# Designing a minibinder for a HIT domain protein

The target is a HIT domain-containing protein from Burkholderiales.

Target sequence: MKECVLCSRHTDEVVLYIHDNWRVLLVEDADYPGFCRVVWSDHVSEMTDLSPTDRAELMQVVWLVEETIRKVMQPDKINLASLGNMVPHLHWHIIPRYANDRNFPDSVWSAAKRKPDEKDRLIRKDRISELKKTLSVILERQYGLSRKP

The binder starts as a 67-residue miniprotein: QRPLTPKQERSFRQKVLDAIEAGSPIQAAAADRYMERVHGGPPTEAHLAFLTGEQRARFDELRRRAQ

Backbone model:
């Protein structure tokens, strides 16, 4: 039986914030700057495995991360997706999308439709530092200081 | 083992009460795993003292079913 990659933090995760019940990750993908995940701490497969209180908390975090990405990354659209076929440990993807990104209007996991403009890529990459700082401030204000890893 | 903050105490109590209300072994086990994360061990008798005897019996039954 293989160990779940989300139950244990891996050294390649870029962790933005750790709470008792969840953590927020930055996904390092040059094609999708600002792509974040919210990972639930306990190994459960589905939202409905959570109590109403816990599922409400998780979605509040997802929406707060989405709102922050919208403000800082200024995407044309946000994609929210739980999925989990490959890793059945509850997590949410929060993905800023641009009309000229690699796959638009298809999912980020589909075949590439174009090579994104280099100027746009650099502008979006430059906003990631602001995104990290803004998320940290907002999450600390709402949920307290991040736990140590 | 670490003492709970007031916020962590409230979160633990809510997880226990939610598990009892749902009759959910999954949620009861989650309450115990929460304590492993924040306290460093299982809930003590002091942590569970807020429950009535009936509630405690129900929670203990759910925990047993989760094993």
């Amino acid at each position: 039986m293989k160990e779940c990659v989300l139950c244990s933090r891996h050294t390649d995760e870029v962790v933005l914030y750790i709470h008792d019940n969840w953590r927020v990750l930055l996904v390092e993908d040059a094609d999708y700057p600002g792509f974040c995940r919210v990972v639930w701490s306990d190994h459960v497969s589905e939202m409905t495995d959570l109590s109403p209180t816990d599922r409400a908390e998780l979605m509040q975090v997802v929406w707060l991360v989405e709102e922050t990405i919208r403000k800082v990354m200024q995407p044309d659209k946000i994609n929210l997706a739980s999925l989990g076929n490959m890793v059945p440990h509850l997590h949410w993807h929060i993905i800023p999308r641009y009309a000229n990104d690699r796959n638009f209007p298809d999912s980020v996991w589909s075949a590439a439709k174009r090579k994104p403009d280099e100027k746009d890529r650099l502008i979006r990459k430059d906003r990631i530092s602001e995104l990290k700082k803004t998320l940290s401030v907002i999450l600390e204000r709402q949920y307290g200081l991040s736990r140590k890893p | 083992q670490r003492p709970l903050t007031p916020k962590q105490e409230r979160s633990f109590r809510q997880k226990v009460l939610d598990a009892i209300e749902a009759g959910s072994p999954i949620q009861a086990a989650a309450a115990d795993r929460y304590m492993e994360r924040v306290h460093g061990g299982p809930p003590t008798e002091a942590h569970l003292a807020f429950l009535t005897g009936e509630q405690r019996a129900r929670f203990d039954e759910l925990r047993r079913r989760a094993q």

The site spans target loop residues His19 to Asn21, Ser41, Asp42, Val44, Leu50, Ser51 and Arg147, strand residue Trp40, and helical residues Asp49, Thr53, Asp54 and Glu57. All structures and outcomes here are predictions from a structural model, unverified by experiment. Each mutant changes the binder and is compared with the best design so far.

## Around target Asp20 and Ser51

Problem: Does Gln8Arg weaken the interaction with the target?

Solution: No, it is predicted to tighten, and the change is kept. In binder helix 1, glutamine's hydrogen bond to target Asp20 becomes a salt bridge, which probably outweighs having the like-charged target Arg147 nearby. Binder Ile26 also gains packing against target Asp49, and binder Arg37 a hydrogen bond to target Asn21, while binder Lys7 loses its bond to the target's Tyr143 backbone.

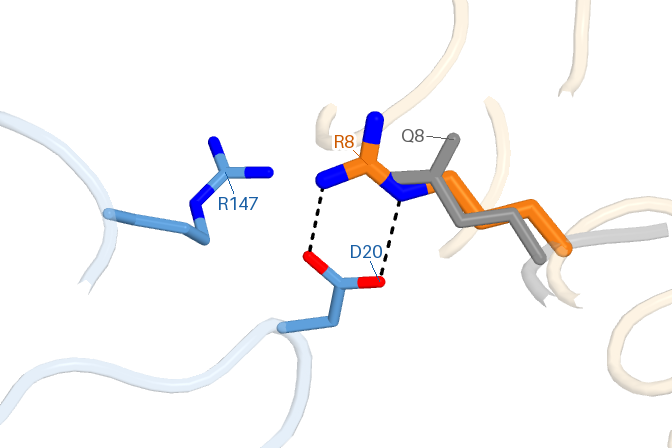
Gln8Arg beside target Asp20 and Arg147, with the old side chain gray, the new one orange and target residues blue. Dashes in these pictures mark polar contacts in a single prediction; the text counts only contacts that most of the models share.

Problem: Is Asp18Tyr good or bad for binding?

Solution: Very bad, by prediction. Asp18, in helix 1, hydrogen-bonds to target Ser51 and rests against it. With tyrosine the binder has no reliable placement, perhaps because the ring cannot reproduce that compact polar contact.

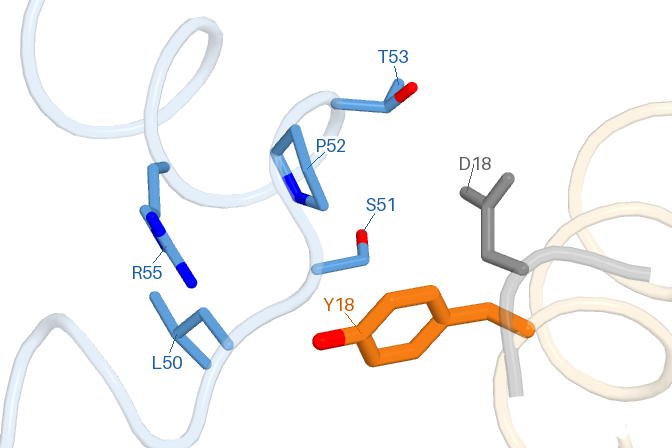
Asp18Tyr with target Leu50, Ser51, Pro52, Thr53 and Arg55.

Problem: How should Tyr34Asn rank against the best design so far?

Solution: Far below it in predicted binding. Tyr34, in helix 2, lies against target Asp20, and asparagine leaves the binding mode uncertain. The small amide probably cannot replace the ring's reach and surface.

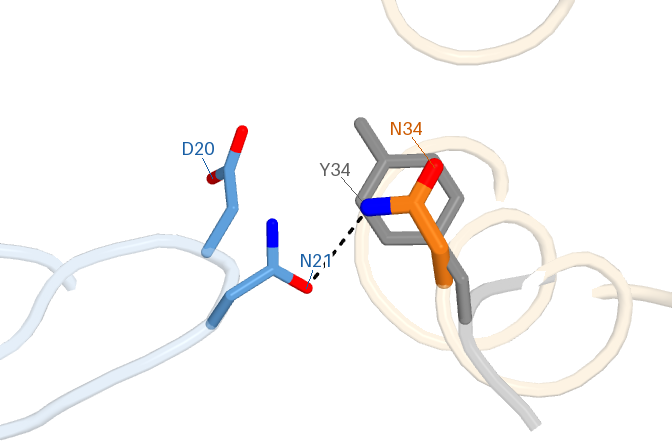
Tyr34Asn with target Asp20 and Asn21.

## Along the target's Ser51 and Asp42 loops

Problem: Does Asp18Thr/Arg33Lys weaken the interaction?

Solution: Yes, the predicted weakening is severe, and no dependable complex emerges. Asp18 had bonded to target Ser51, while Arg33, in helix 2, had packing and a salt bridge with target Asp42. Threonine removes a charge and lysine preserves one, but this mutant cannot separate their effects.

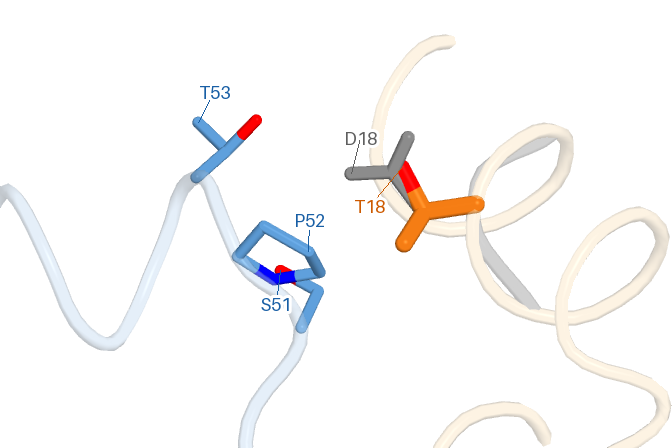
Asp18Thr, laid onto the earlier design's pose, with target Ser51, Pro52 and Thr53.

Problem: Good or bad for binding: Gln27Ser?

Solution: Bad, according to the prediction. Gln27, in helix 2, packs against target Ser51, whereas serine only grazes target Asp49. Neighboring binder Ile26 loses its packing on Asp49 too, suggesting that this edge needs a longer side chain.

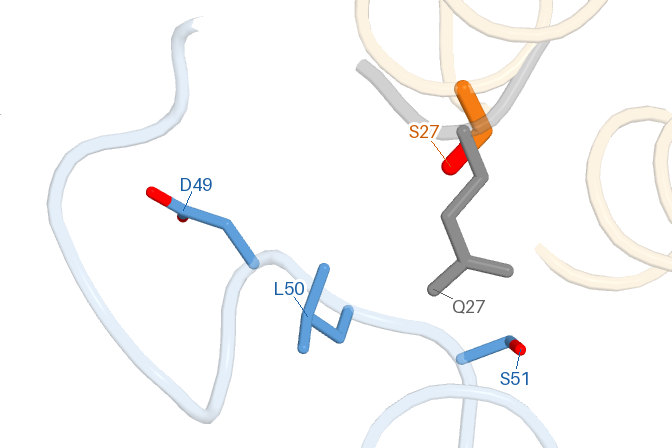
Gln27Ser with target Asp49, Leu50 and Ser51.

Problem: Where should Arg37Lys rank against the best design so far?

Solution: Far below, with predicted binding too uncertain to place the binder. Arg37, in helix 2, hydrogen-bonds to target Asn21 and the Asp20 backbone, packs on Ser41 and forms a salt bridge with Asp42. Its own backbone bonds to target Arg147. Lysine keeps the charge but probably cannot span this network as arginine's branched guanidinium group does.

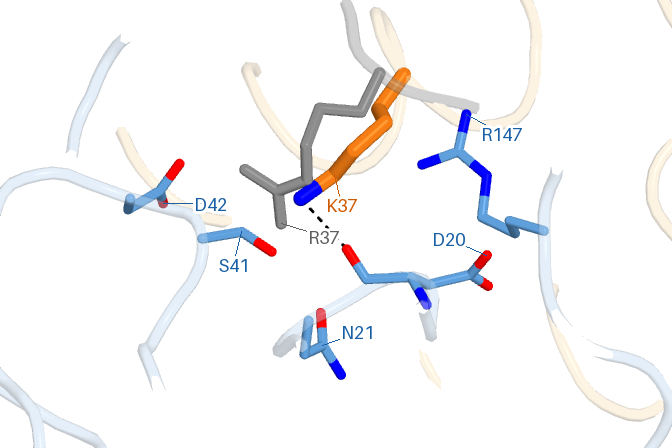
Arg37Lys with target Asp20, Asn21, Ser41, Asp42 and Arg147.

Problem: Does Lys15His/Asp18Met weaken the interaction?

Solution: Yes, it is predicted to weaken greatly, with no trustworthy binding mode. In helix 1, Lys15 had a salt bridge with target Asp54, and Asp18 a hydrogen bond to target Ser51. Mostly neutral histidine and nonpolar methionine seem poor substitutes, though either or both could be responsible.

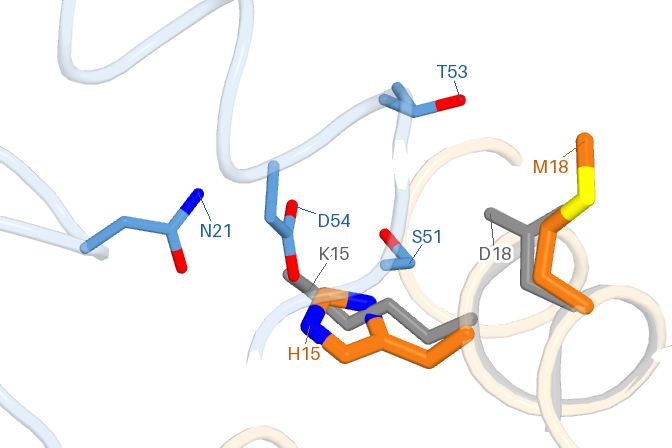
Lys15His/Asp18Met, laid onto the earlier design's pose, with target Asn21, Ser51, Thr53 and Asp54.

Problem: Is Arg37Ala good or bad for binding?

Solution: The prediction is very bad, and the binder again lacks a clear placement. A methyl group offers neither the hydrogen bonds to target Asp20 and Asn21 nor the charge to pair with Asp42, which probably explains the loss.

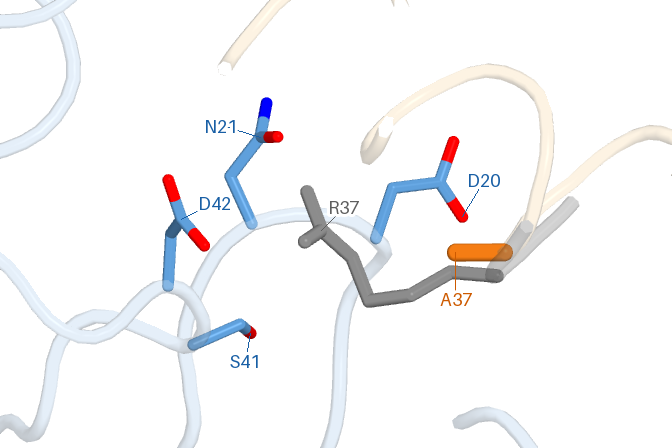
Arg37Ala with target Asp20, Asn21, Ser41 and Asp42.

## The binder's first helix

Problem: How should Ser11Arg rank against the best design so far?

Solution: Above it in predicted binding, so the change joins Gln8Arg. Ser11 has no lasting contact with the target, but arginine forms salt bridges with target Asp54 and Glu57. Its length and positive charge appear well suited to this acidic helix.

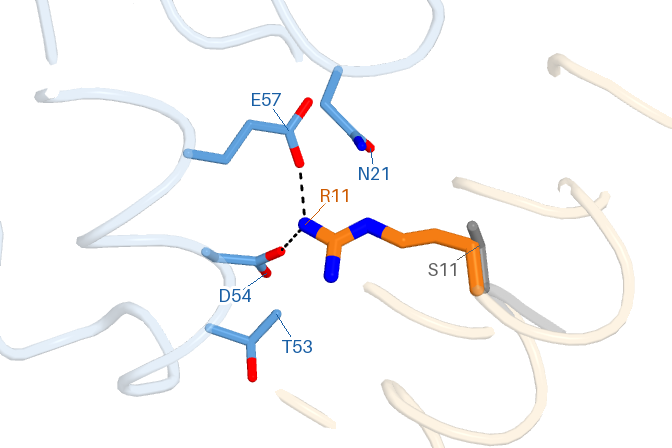
Ser11Arg with target Asn21, Thr53, Asp54 and Glu57.

Problem: Does Arg8Lys weaken the interaction?

Solution: Yes, the model predicts a weaker interaction. Lysine retains the salt bridge with target Asp20 and stays near Arg147. However, binder Tyr34 loses a hydrogen bond it has been making to Asp20, and binder Arg37 is no longer close to Arg147's charge. Arginine's shape may help organize this cluster.

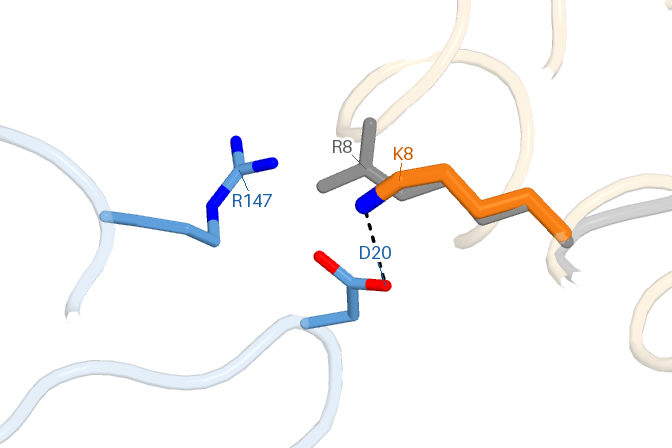
Arg8Lys with target Asp20 and Arg147.

Problem: Good or bad for binding: Arg8Leu?

Solution: Very bad in the model, which cannot settle on a complex. Leucine can form neither a salt bridge nor a side-chain hydrogen bond with target Asp20, so it is probably a poor match for this charged surface.

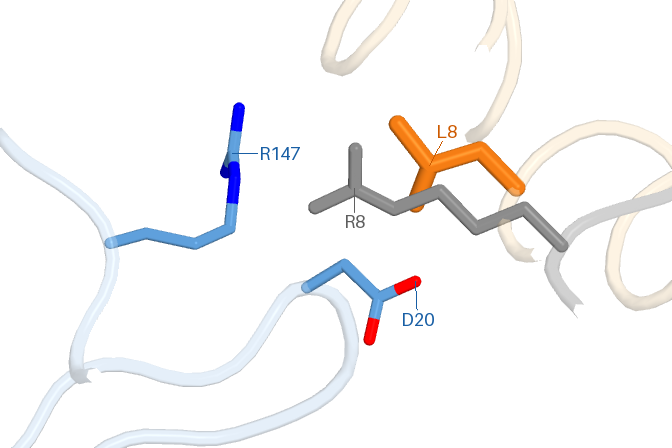
Arg8Leu with target Asp20 and Arg147.

Problem: Where should Arg11His rank against the best design so far?

Solution: Far lower in predicted binding. The salt bridges to target Asp54 and Glu57 vanish, and histidine finds no stable partner, probably because it is shorter and largely uncharged. Binder Asp18 also loses its hydrogen bond to target Ser51.

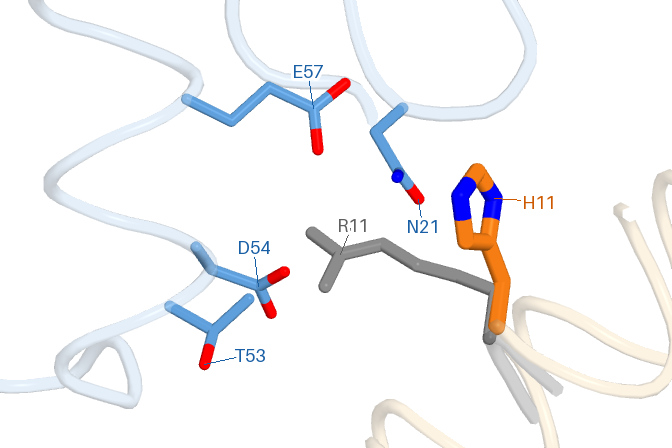
Arg11His with target Asn21, Thr53, Asp54 and Glu57.

## Both binder helices

Problem: Does Lys7Tyr/Arg33Lys weaken the interaction?

Solution: No, a tighter interaction is predicted, and both changes are kept. Lys7, in helix 1, has no persistent contact by now, whereas tyrosine packs against target His19. Position 33 only brushes target Asp42, before and after. The new packing may help, but neither change is tested alone.

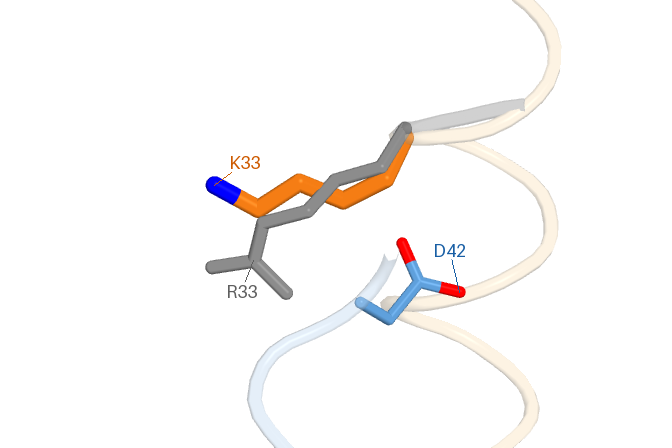
The Arg33Lys change with target Asp42.

Problem: Is Arg8His good or bad for binding?

Solution: It is predicted to be very bad. The salt bridge with target Asp20 gives way to a hydrogen bond, binder Tyr34 loses its bond to Asp20, and binder Tyr7 leaves target His19. Polarity alone seems unable to replace arginine's charge and reach.

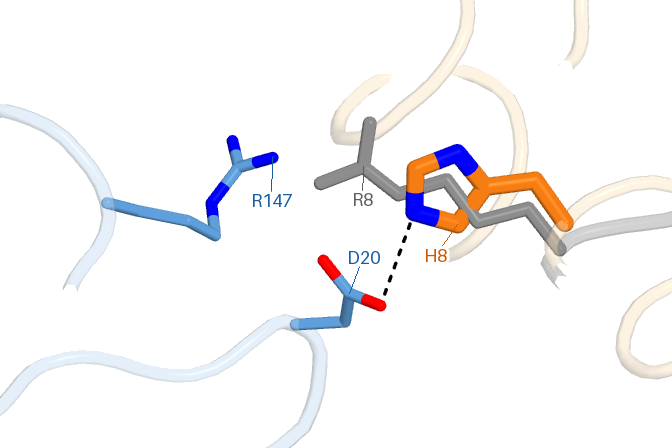
Arg8His with target Asp20 and Arg147.

Problem: How should Ala30Gly rank against the best design so far?

Solution: Above it in computed binding, and the change is carried forward. At this helix 2 position, alanine and glycine both make only glancing contact with target Asp42. The contacts do not explain the gain.

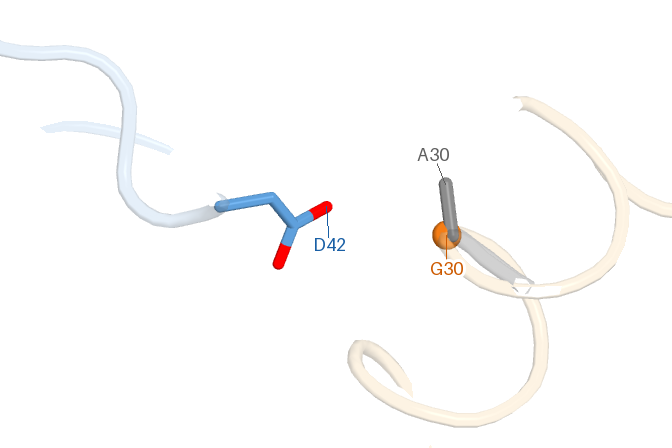
Ala30Gly with target Asp42.

Problem: With Tyr7, Gly30 and Lys33 in place, does Arg11His weaken the interaction?

Solution: Yes, the predicted loss is again large. Histidine merely skims target Glu57, and the salt bridges to Asp54 and Glu57 are gone. No other contact is lost this time, which points to the bridges themselves.

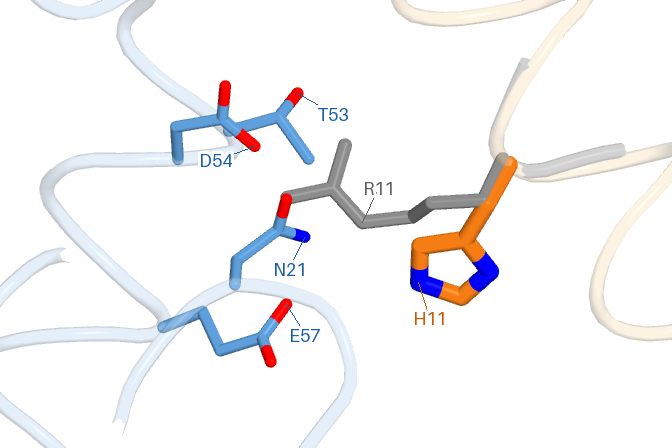
Arg11His in this later design, with target Asn21, Thr53, Asp54 and Glu57.

Problem: Good or bad for binding: Arg37Leu?

Solution: Very bad, the model predicts. Leucine packs against target Asp20 and Arg147 but gives up the hydrogen bonds, the Ser41 packing and the Asp42 salt bridge. Binder Arg2 and position 37 both lose their like-charge proximity to target Arg147, yet neither that relief nor the new packing appears to compensate.

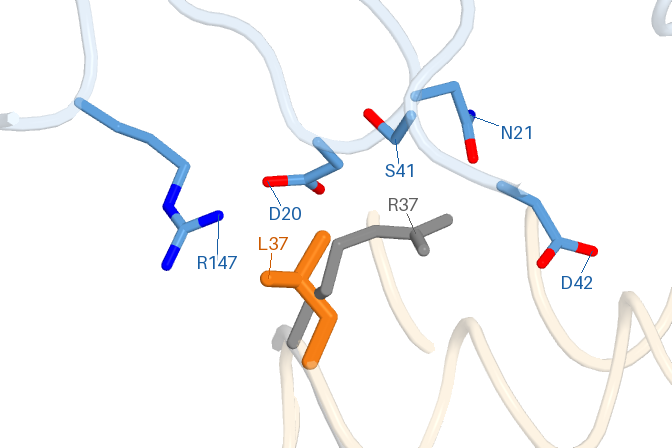
Arg37Leu with target Asp20, Asn21, Ser41, Asp42 and Arg147.

## The whole interface

The best design overall carries Lys7Tyr/Gln8Arg/Ser11Arg/Ala30Gly/Arg33Lys. Its predicted binding is far better than the starting design's, and its interface is modelled with confidence.

Final sequence: QRPLTPYRERRFRQKVLDAIEAGSPIQAAGADKYMERVHGGPPTEAHLAFLTGEQRARFDELRRRAQ

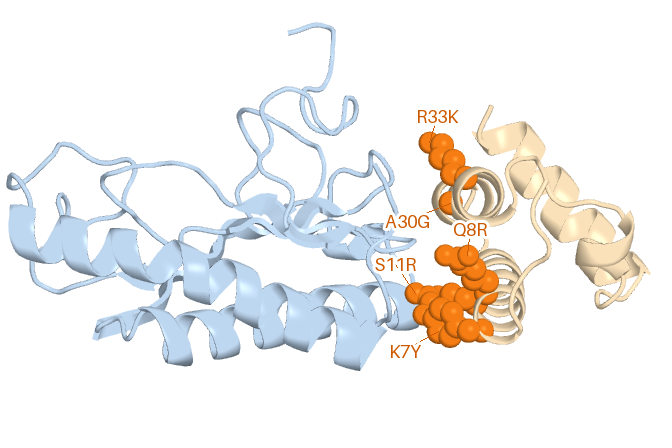
The final complex, with the target pale blue, the binder pale orange and side chains that differ from the start as orange spheres.

The predictions favor arginine at three binder positions: 8 against target Asp20, 11 against Asp54 and Glu57, and 37 among Asp20, Asn21, Ser41 and Asp42. They also favor keeping aromatic Tyr34 against target Asp20, and compact Asp18 and long, polar Gln27 against target Ser51. Binder Lys15 pairs with target Asp54, although it is never changed alone.

Support for binder Tyr7, Gly30 and Lys33 is less clear-cut: the glycine's benefit is unexplained, the other two arrive together, and Tyr7's packing on target His19 is not among the final contacts.

The predictions argue against shortening binder residues 27 or 34, placing a bulky ring at 18, or trading the key arginines for neutral side chains. At positions 8 and 37 even lysine falls short, so this acidic surface appears to want arginine's shape as well as its charge.